Nanobody variants against a DUF3870 domain-containing protein

The target was a DUF3870 domain-containing protein from Bacillota: MDKRTLYITGEARTNMDNAITKIYGVFYMAFEVVEQTGEIVEVDCNATLELTRNFIRKLFLNHSILSESQFLEQEVSQRYYGSSGKAILAAYRDARQHYRQIVGQ

The starting nanobody, numbered sequentially rather than by an antibody scheme, was: QVQLVESGGGLVQPGGSLRLSCAASGFTFSAYSMNWVRQPPGKGLEWVSGMGASGNRKVYADSVEGRFTIIRDNDKKMVYLQMTSLKTEDTAVYYCARENVDSTRYPVSGLEVEGQGTQVTVSS

Modelled complex:
Amino acid sequence: MDKRTLYITGEARTNMDNAITKIYGVFYMAFEVVEQTGEIVEVDCNATLELTRNFIRKLFLNHSILSESQFLEQEVSQRYYGSSGKAILAAYRDARQHYRQIVGQ
Amino acid sequence: QVQLVESGGGLVQPGGSLRLSCAASGFTFSAYSMNWVRQPPGKGLEWVSGMGASGNRKVYADSVEGRFTIIRDNDKKMVYLQMTSLKTEDTAVYYCARENVDSTRYPVSGLEVEGQGTQVTVSS
């Protein structure tokens, strides 16, 4: 049976002093997840640098957006030392909540 | 019903070693990251270590990095915490925990502590 995936977004509004949201005012993440398991099969964000986007992708790919949330948050906290770490966590949490609402969990 | 049963605690001298075990049942164990948390005397819960569902990636609190190792066996539905170079500040009740996926509160940071825990006492 082919696994159905969902496109889910999350965002964080930060003050204009945050480098990642300075131009746009909102940090935004998009996740493609397997509906039944929450496995993240693709992720992207509106960070300006390709290096930043690729690093964020490496942190999240192949983990469940829901059942591995503490692991993912600790990885962001321990490995991402850019000025936008709080925005990443907020956007991820927002997306996780959207997924939970869709699947009733 | 989710069940997490901790064991392996005891009394040990500073510098000693212990291996804690956690037997899991009642959920799809291989789909969850697993974690150890501890409660020192008179204090709240403190996260110690976590491990992704596949076991490929591990993460530790700064206070235990290099001394503790988290291990999982998905076939046996077991999580272990190998502790070495124990210090008196490691004295606590240790619990294994999984993500609380039933909560709709935002943000969700809750780990479910289901077991009674296992006491580790590090004393001369």

All structures and outcomes described here were predicted by a model, and none was measured.

Trial 1 combined V59L and S109T, and predicted affinity fell far below that of the starting design. Binder V59 had rested against target F71, Q74 and Q78, while binder S109 only grazed target Q70. The variant could not be placed reliably on the target. Leucine may have been too long for that helical surface, though either swap could have been responsible.

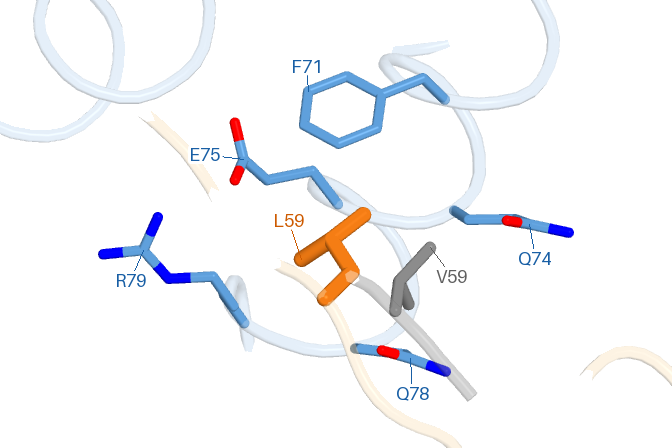
V59L near target F71, Q74 and Q78, with the old side chain gray, the new one orange and target residues blue. In every panel, a dashed line is a polar contact in that particular model; the text goes by what most predictions agree on, which may be fewer bonds.

Trial 2, R57K with S103T, was predicted to be strongly deleterious. Binder R57 had hydrogen-bonded to target H63 and the backbone of target L59, and formed a salt bridge with target E75. Binder S103 had bonded to target R100 through its backbone. No dependable complex emerged. Lysine keeps the charge but lacks arginine's branched guanidinium group, so it may not have served several partners at once.

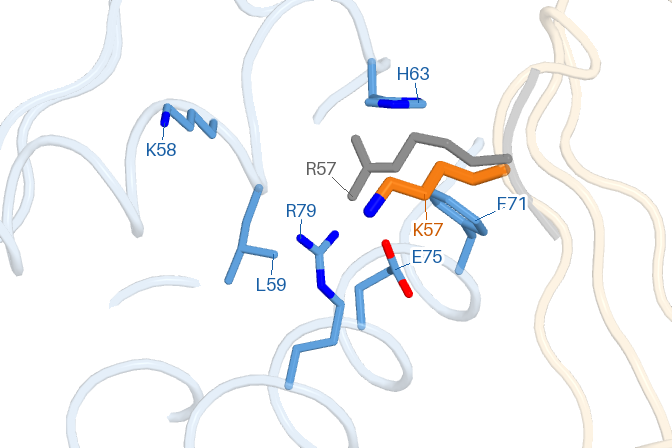
R57K laid onto the earlier pose, beside target L59, H63, F71 and E75.

With G52I and Y106H in trial 3, predicted affinity was much lower. Binder G52, in CDR2, had lain just within reach of target E68 and F71, and binder Y106, in CDR3, had no lasting contact. The new binding geometry was uncertain, but a branched isoleucine might have crowded a spot that previously held no side chain.

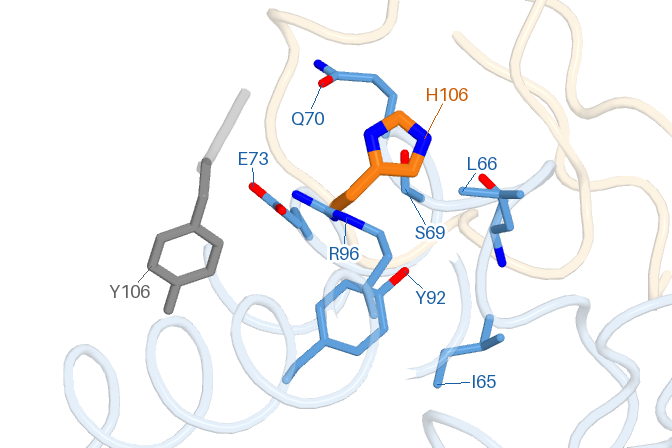
Y106H overlaid on the earlier pose, with target Q70, E73, Y92 and R96.

Trial 4 introduced V108D and S109L, and predicted affinity fell sharply. Binder V108 had leaned on target R100, with binder S109 at the fringe of target Q70. Aspartate could in principle pair with that arginine, yet the variant found no convincing position. Changing these neighbors together may have disturbed the shape of CDR3.

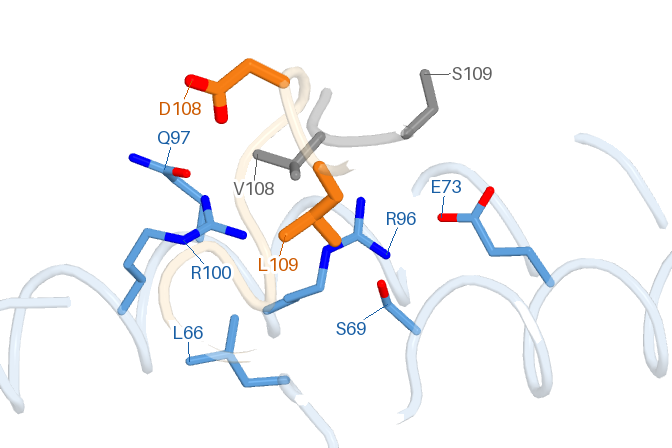
V108D and S109L on the earlier pose, near target E73, R96, Q97 and R100.

In trial 5, A53K and V59M were predicted to be highly deleterious, leaving the starting design as the running best. Binder A53 had sat against target E68 and bonded to it through its backbone, and binder V59 had covered target F71, Q74 and Q78. The new contacts could not be established. Both swaps lengthened a short side chain already touching the target, so crowding was a plausible cause.

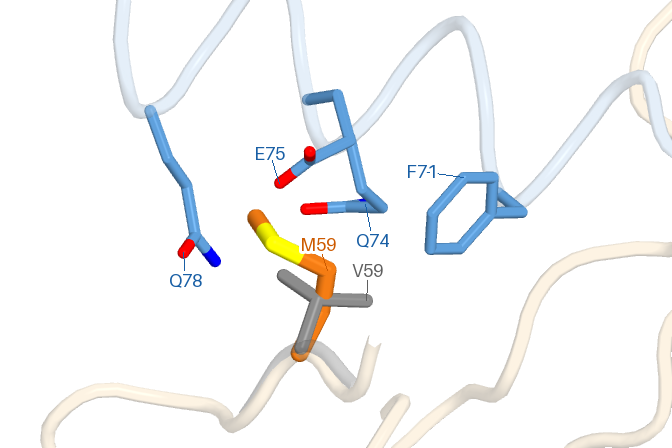
V59M superimposed on the earlier pose, facing target F71, Q74 and Q78.

Trial 6 paired G52S with P107Q, and predicted affinity rose, making this variant the running best. Binder S52 now packed against target F71, which glycine had only brushed, while binder position 107 made no steady contact before or after. Elsewhere, binder S109 gained a hydrogen bond to target Q70, and binder R57 stopped packing against target E75. Serine may have filled a small gap beside the aromatic ring, although removing proline could also have relaxed CDR3.

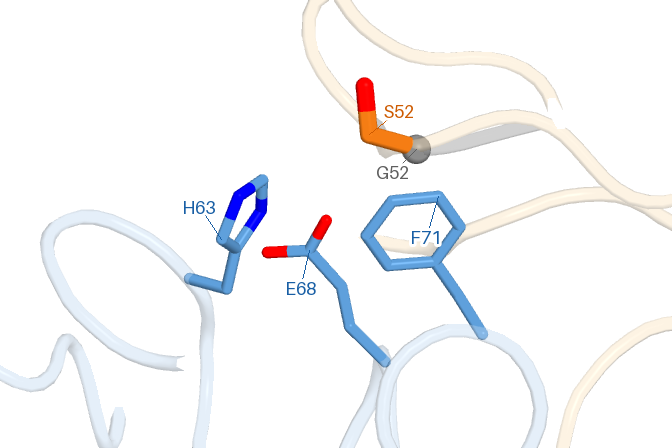
G52S with target H63, E68 and F71.

Trial 7 added A31I and N100Y to that design and gave a far lower predicted affinity. Binder A31 had made a backbone hydrogen bond to target S67, and binder N100 had only skimmed target R100. The model could not settle on a complex. A backbone bond gains nothing directly from a larger side chain, and the added bulk may have been hard to accommodate.

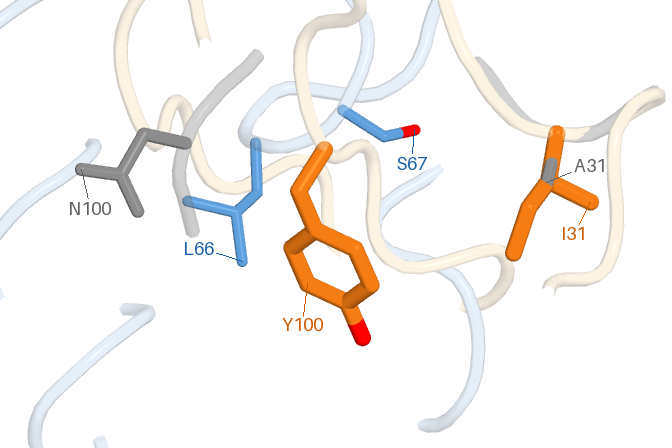
A31I and N100Y laid onto the earlier pose, near target L66 and S67.

S33V and S52N, tested in trial 8, were predicted to be severely deleterious. Binder S33 had joined target S67 in a backbone-to-backbone hydrogen bond and touched target E68, while binder S52 had met target F71. No trustworthy arrangement replaced these contacts. With the main chains so close, there may have been little room for valine or asparagine.

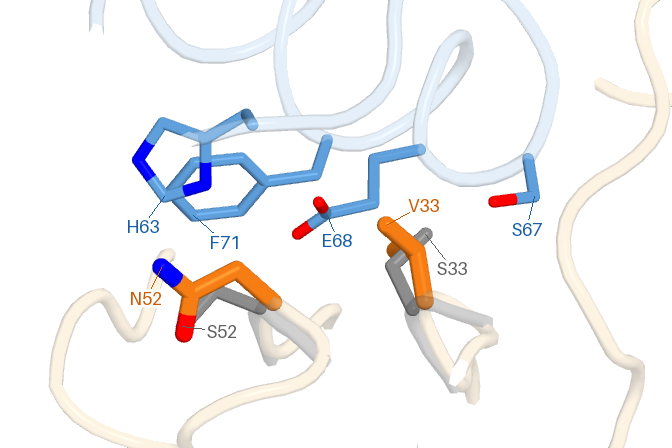
S33V and S52N overlaid on the earlier pose, with target S67, E68 and F71.

Trial 9 made the swaps S52W and A53K, and predicted affinity fell steeply. The small binder residues S52 and A53 had fitted against target F71 and E68, respectively. Tryptophan beside phenylalanine and lysine beside glutamate look complementary, but the variant had no reliable binding mode. Size may have outweighed chemical matching here.

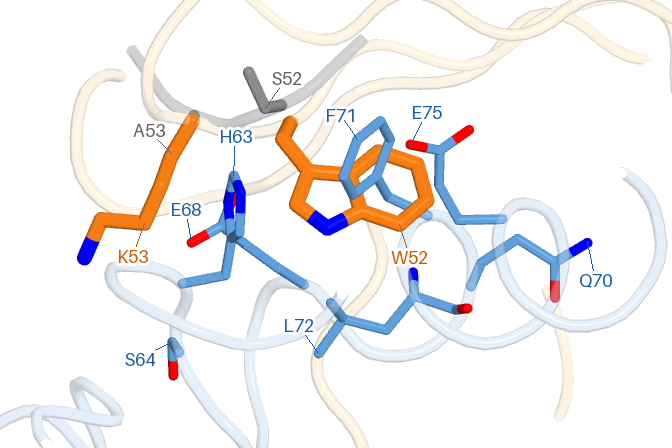
S52W and A53K on the earlier pose, among target H63, E68, F71 and E75.

For A31E and E99T in trial 10, predicted affinity was far below the running best. Binder E99 had lain along target S67 through Q70, hydrogen-bonding to the backbone of S69 and Q70, and the backbone of binder A31 had bonded to target S67. The variant's placement was unresolved. A carboxylate suits the exposed backbone amides at the start of a helix, and the shorter, neutral threonine probably could not take over that role.

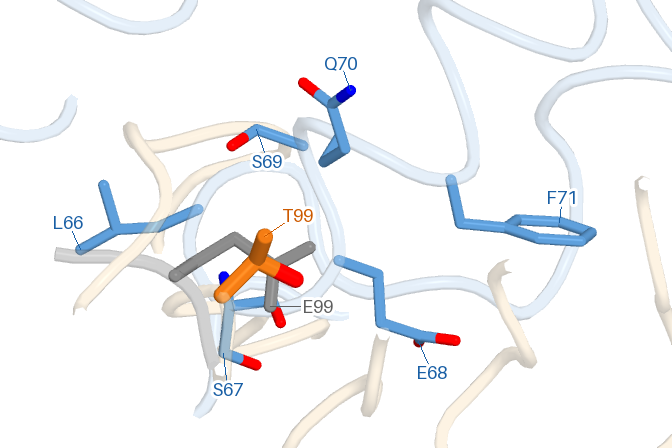
E99T superimposed on the earlier pose, beside target S67, E68, S69 and Q70.

Trial 11 brought together R57E and S109P, a pair predicted to be strongly deleterious. In the running best, binder R57 bonded to target H63 and the backbone of target K58 and L59, and paired with target E75. Binder S109 bonded to target Q70. No credible complex was obtained. Glutamate might have been repelled by target E75, while proline removed a hydroxyl and would have constrained the loop.

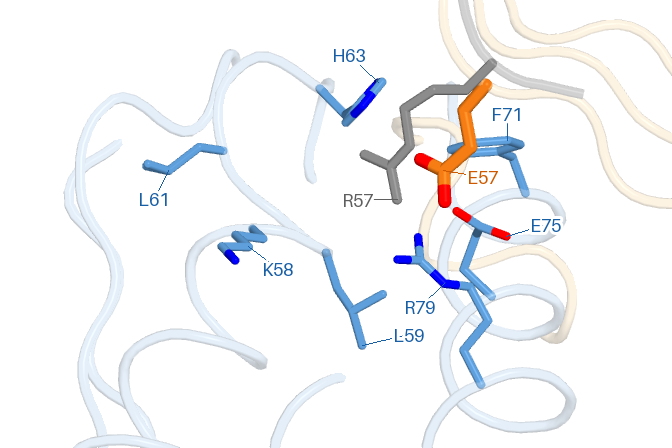
R57E laid onto the earlier pose, near target K58, L59, H63, E75 and R79.

Y32F and R105E in trial 12 were predicted to be beneficial, and both were carried forward. Binder F32 lay against target S67 as tyrosine had, and neither residue at binder position 105 held a steady contact. Binder R57 regained its packing against target E75 and binder Y106 came to rest on target R93, while binder S109 lost its bond to target Q70. Contacts at the swapped positions did not explain the gain, though a more negative CDR3 may have suited the target helix bearing R93, R96 and R100.

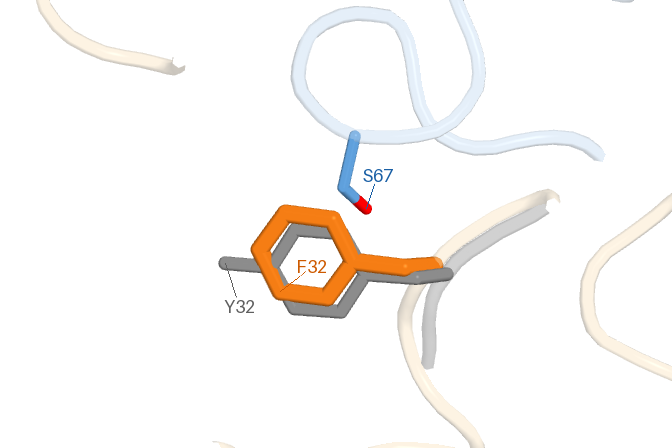
Y32F next to target S67.

Trial 13 tested S33A with A53I, and predicted affinity was much lower. Binder A33 kept the backbone bond to target S67, binder I53 kept the one to target E68, and both still packed against E68. The bond from binder E99 to target S69 moved from that residue's backbone to its side chain. These small differences did not account for so large a loss.

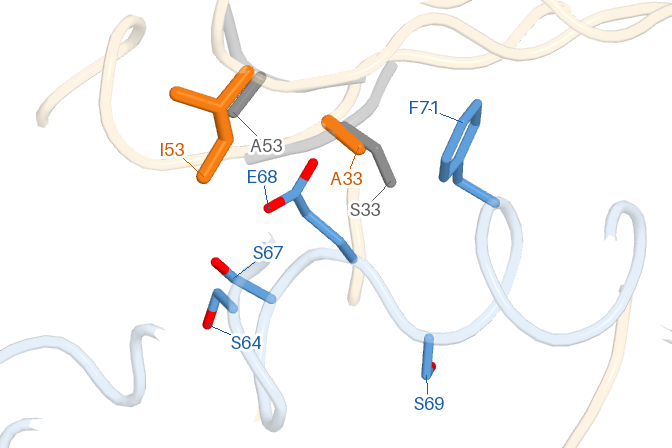
S33A and A53I with target S67, E68 and S69.

After F32Y and V101P in trial 14, predicted affinity fell. The restored binder Y32 still touched target S67, and binder P101, like valine, packed against target L66 and made a backbone bond to target R100. Binder R57 lost its packing against target E75, but that had also happened in trial 6, so it was a weak explanation. The returning hydroxyl and the stiffer loop could not be told apart as causes.

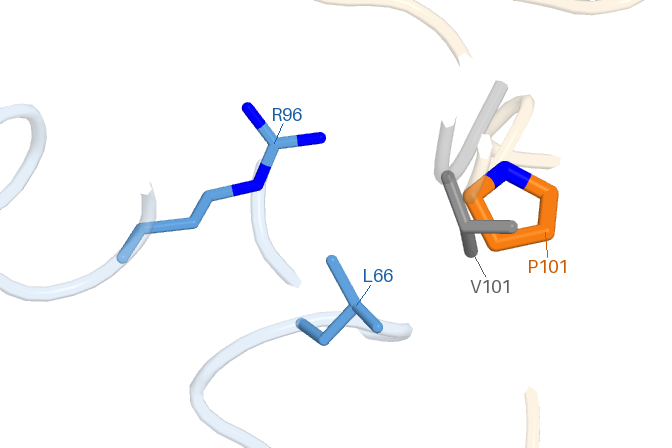
V101P beside target L66 and R96.

Trial 15 combined T104D and Q107G; predicted affinity was higher, and the variant became the running best. Binder T104 had scarcely reached target Q97 and R100, whereas D104 packed against and hydrogen-bonded to Q97 and formed a salt bridge with R100. Binder position 107 stayed marginal, near target Q70 and E73. The backbones of binder N100 and S103 also gained bonds to target R96. Aspartate plausibly suited this arginine-rich helix, and glycine may have helped the loop settle against it.

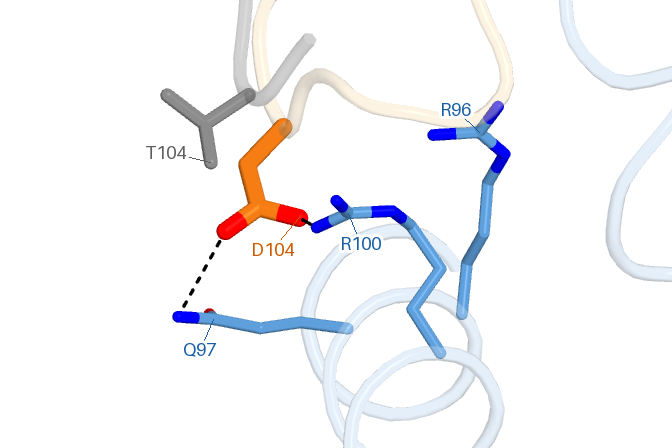
T104D with target R96, Q97 and R100.

In trial 16, A53D and R57M were predicted to be highly deleterious. Binder A53 had been in contact with target E68, and binder R57 with target L59, H63, F71 and E75. The resulting complex was too uncertain to interpret. Aspartate would have put a negative charge beside target E68, and methionine could have offered packing but not arginine's salt bridge or hydrogen-bond donors.

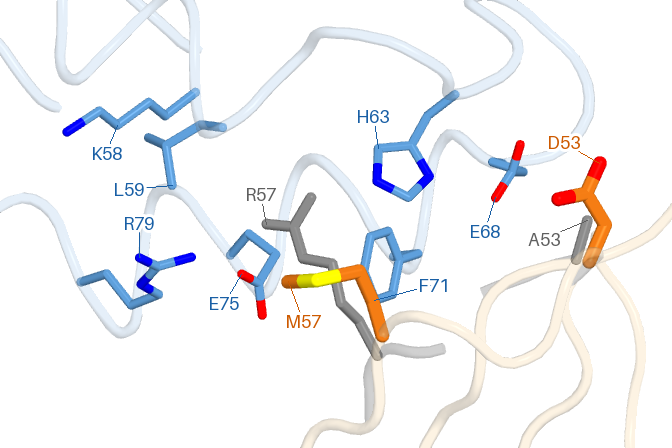
A53D and R57M near target L59, H63, E68, F71 and E75.

Trial 17 paired S52D with E99T, and predicted affinity fell a long way. Binder S52 had touched target F71, and binder E99 had held the backbone of target S69 and Q70. The variant lacked a well-defined position. Burying a charge against the aromatic ring could have been costly, as could shortening the glutamate, a swap shared with trial 10.

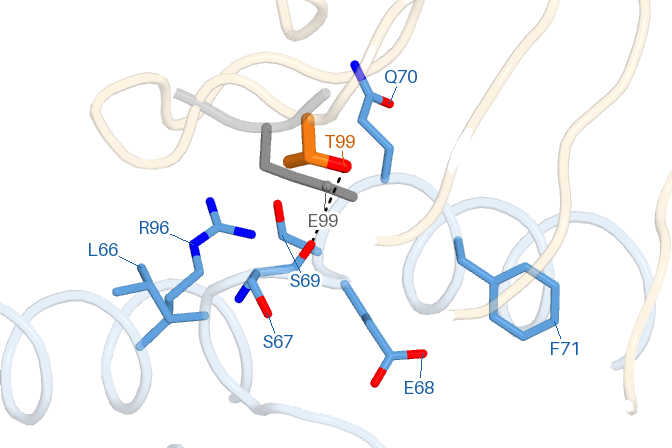
E99T beside target S67, E68, S69 and Q70.

The overall best design came from trial 15, with a predicted affinity far higher than that of the start. It carried Y32F, G52S, T104D, R105E and P107G, the last by way of glutamine.

Its sequence was: QVQLVESGGGLVQPGGSLRLSCAASGFTFSAFSMNWVRQPPGKGLEWVSGMSASGNRKVYADSVEGRFTIIRDNDKKMVYLQMTSLKTEDTAVYYCARENVDSDEYGVSGLEVEGQGTQVTVSS

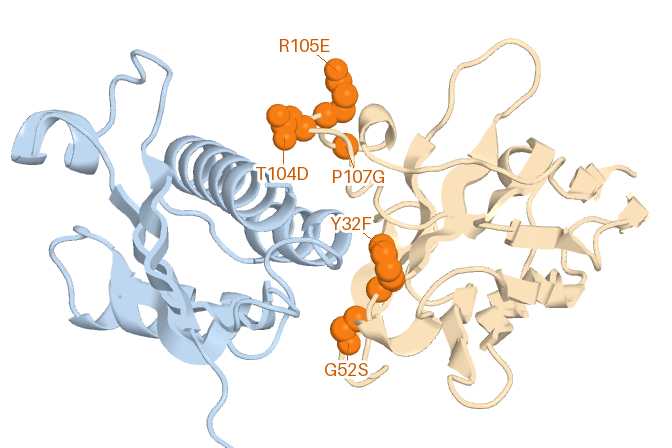
The whole final complex, with the target pale blue, the binder pale orange and side chains that differ from the start as orange spheres.

The predictions favored a binder that held the target's L66 to E68 loop closely, with backbone bonds from binder A31, S33 and A53, packing from F32 and V101, and a glutamate at 99 reaching the backbone of target S69 and Q70. Along the adjoining target helix, they favored a small serine at binder 52 against target F71, a compact valine at 59, and an arginine at 57 linking target L59, H63 and E75. Binder N35, W47, Y60 and L111 also contacted this helix but were never varied. Facing target R93, R96, Q97 and R100, they favored a more acidic CDR3, with binder D104 making a salt bridge, Y106 packing and the loop backbone supplying hydrogen bonds.

The predictions disfavored variants with side chains larger than serine at binder 52, alanine at 31 or 53, or valine at 59, as well as those replacing binder S33, R57, E99 or S109, even conservatively. Every trial changed two positions, so each preference was an inference from paired swaps. Overall, the models favored keeping close-fitting positions small, preserving the long charged side chains at binder 57 and 99, and offering negative charge to the target's arginine-rich helix.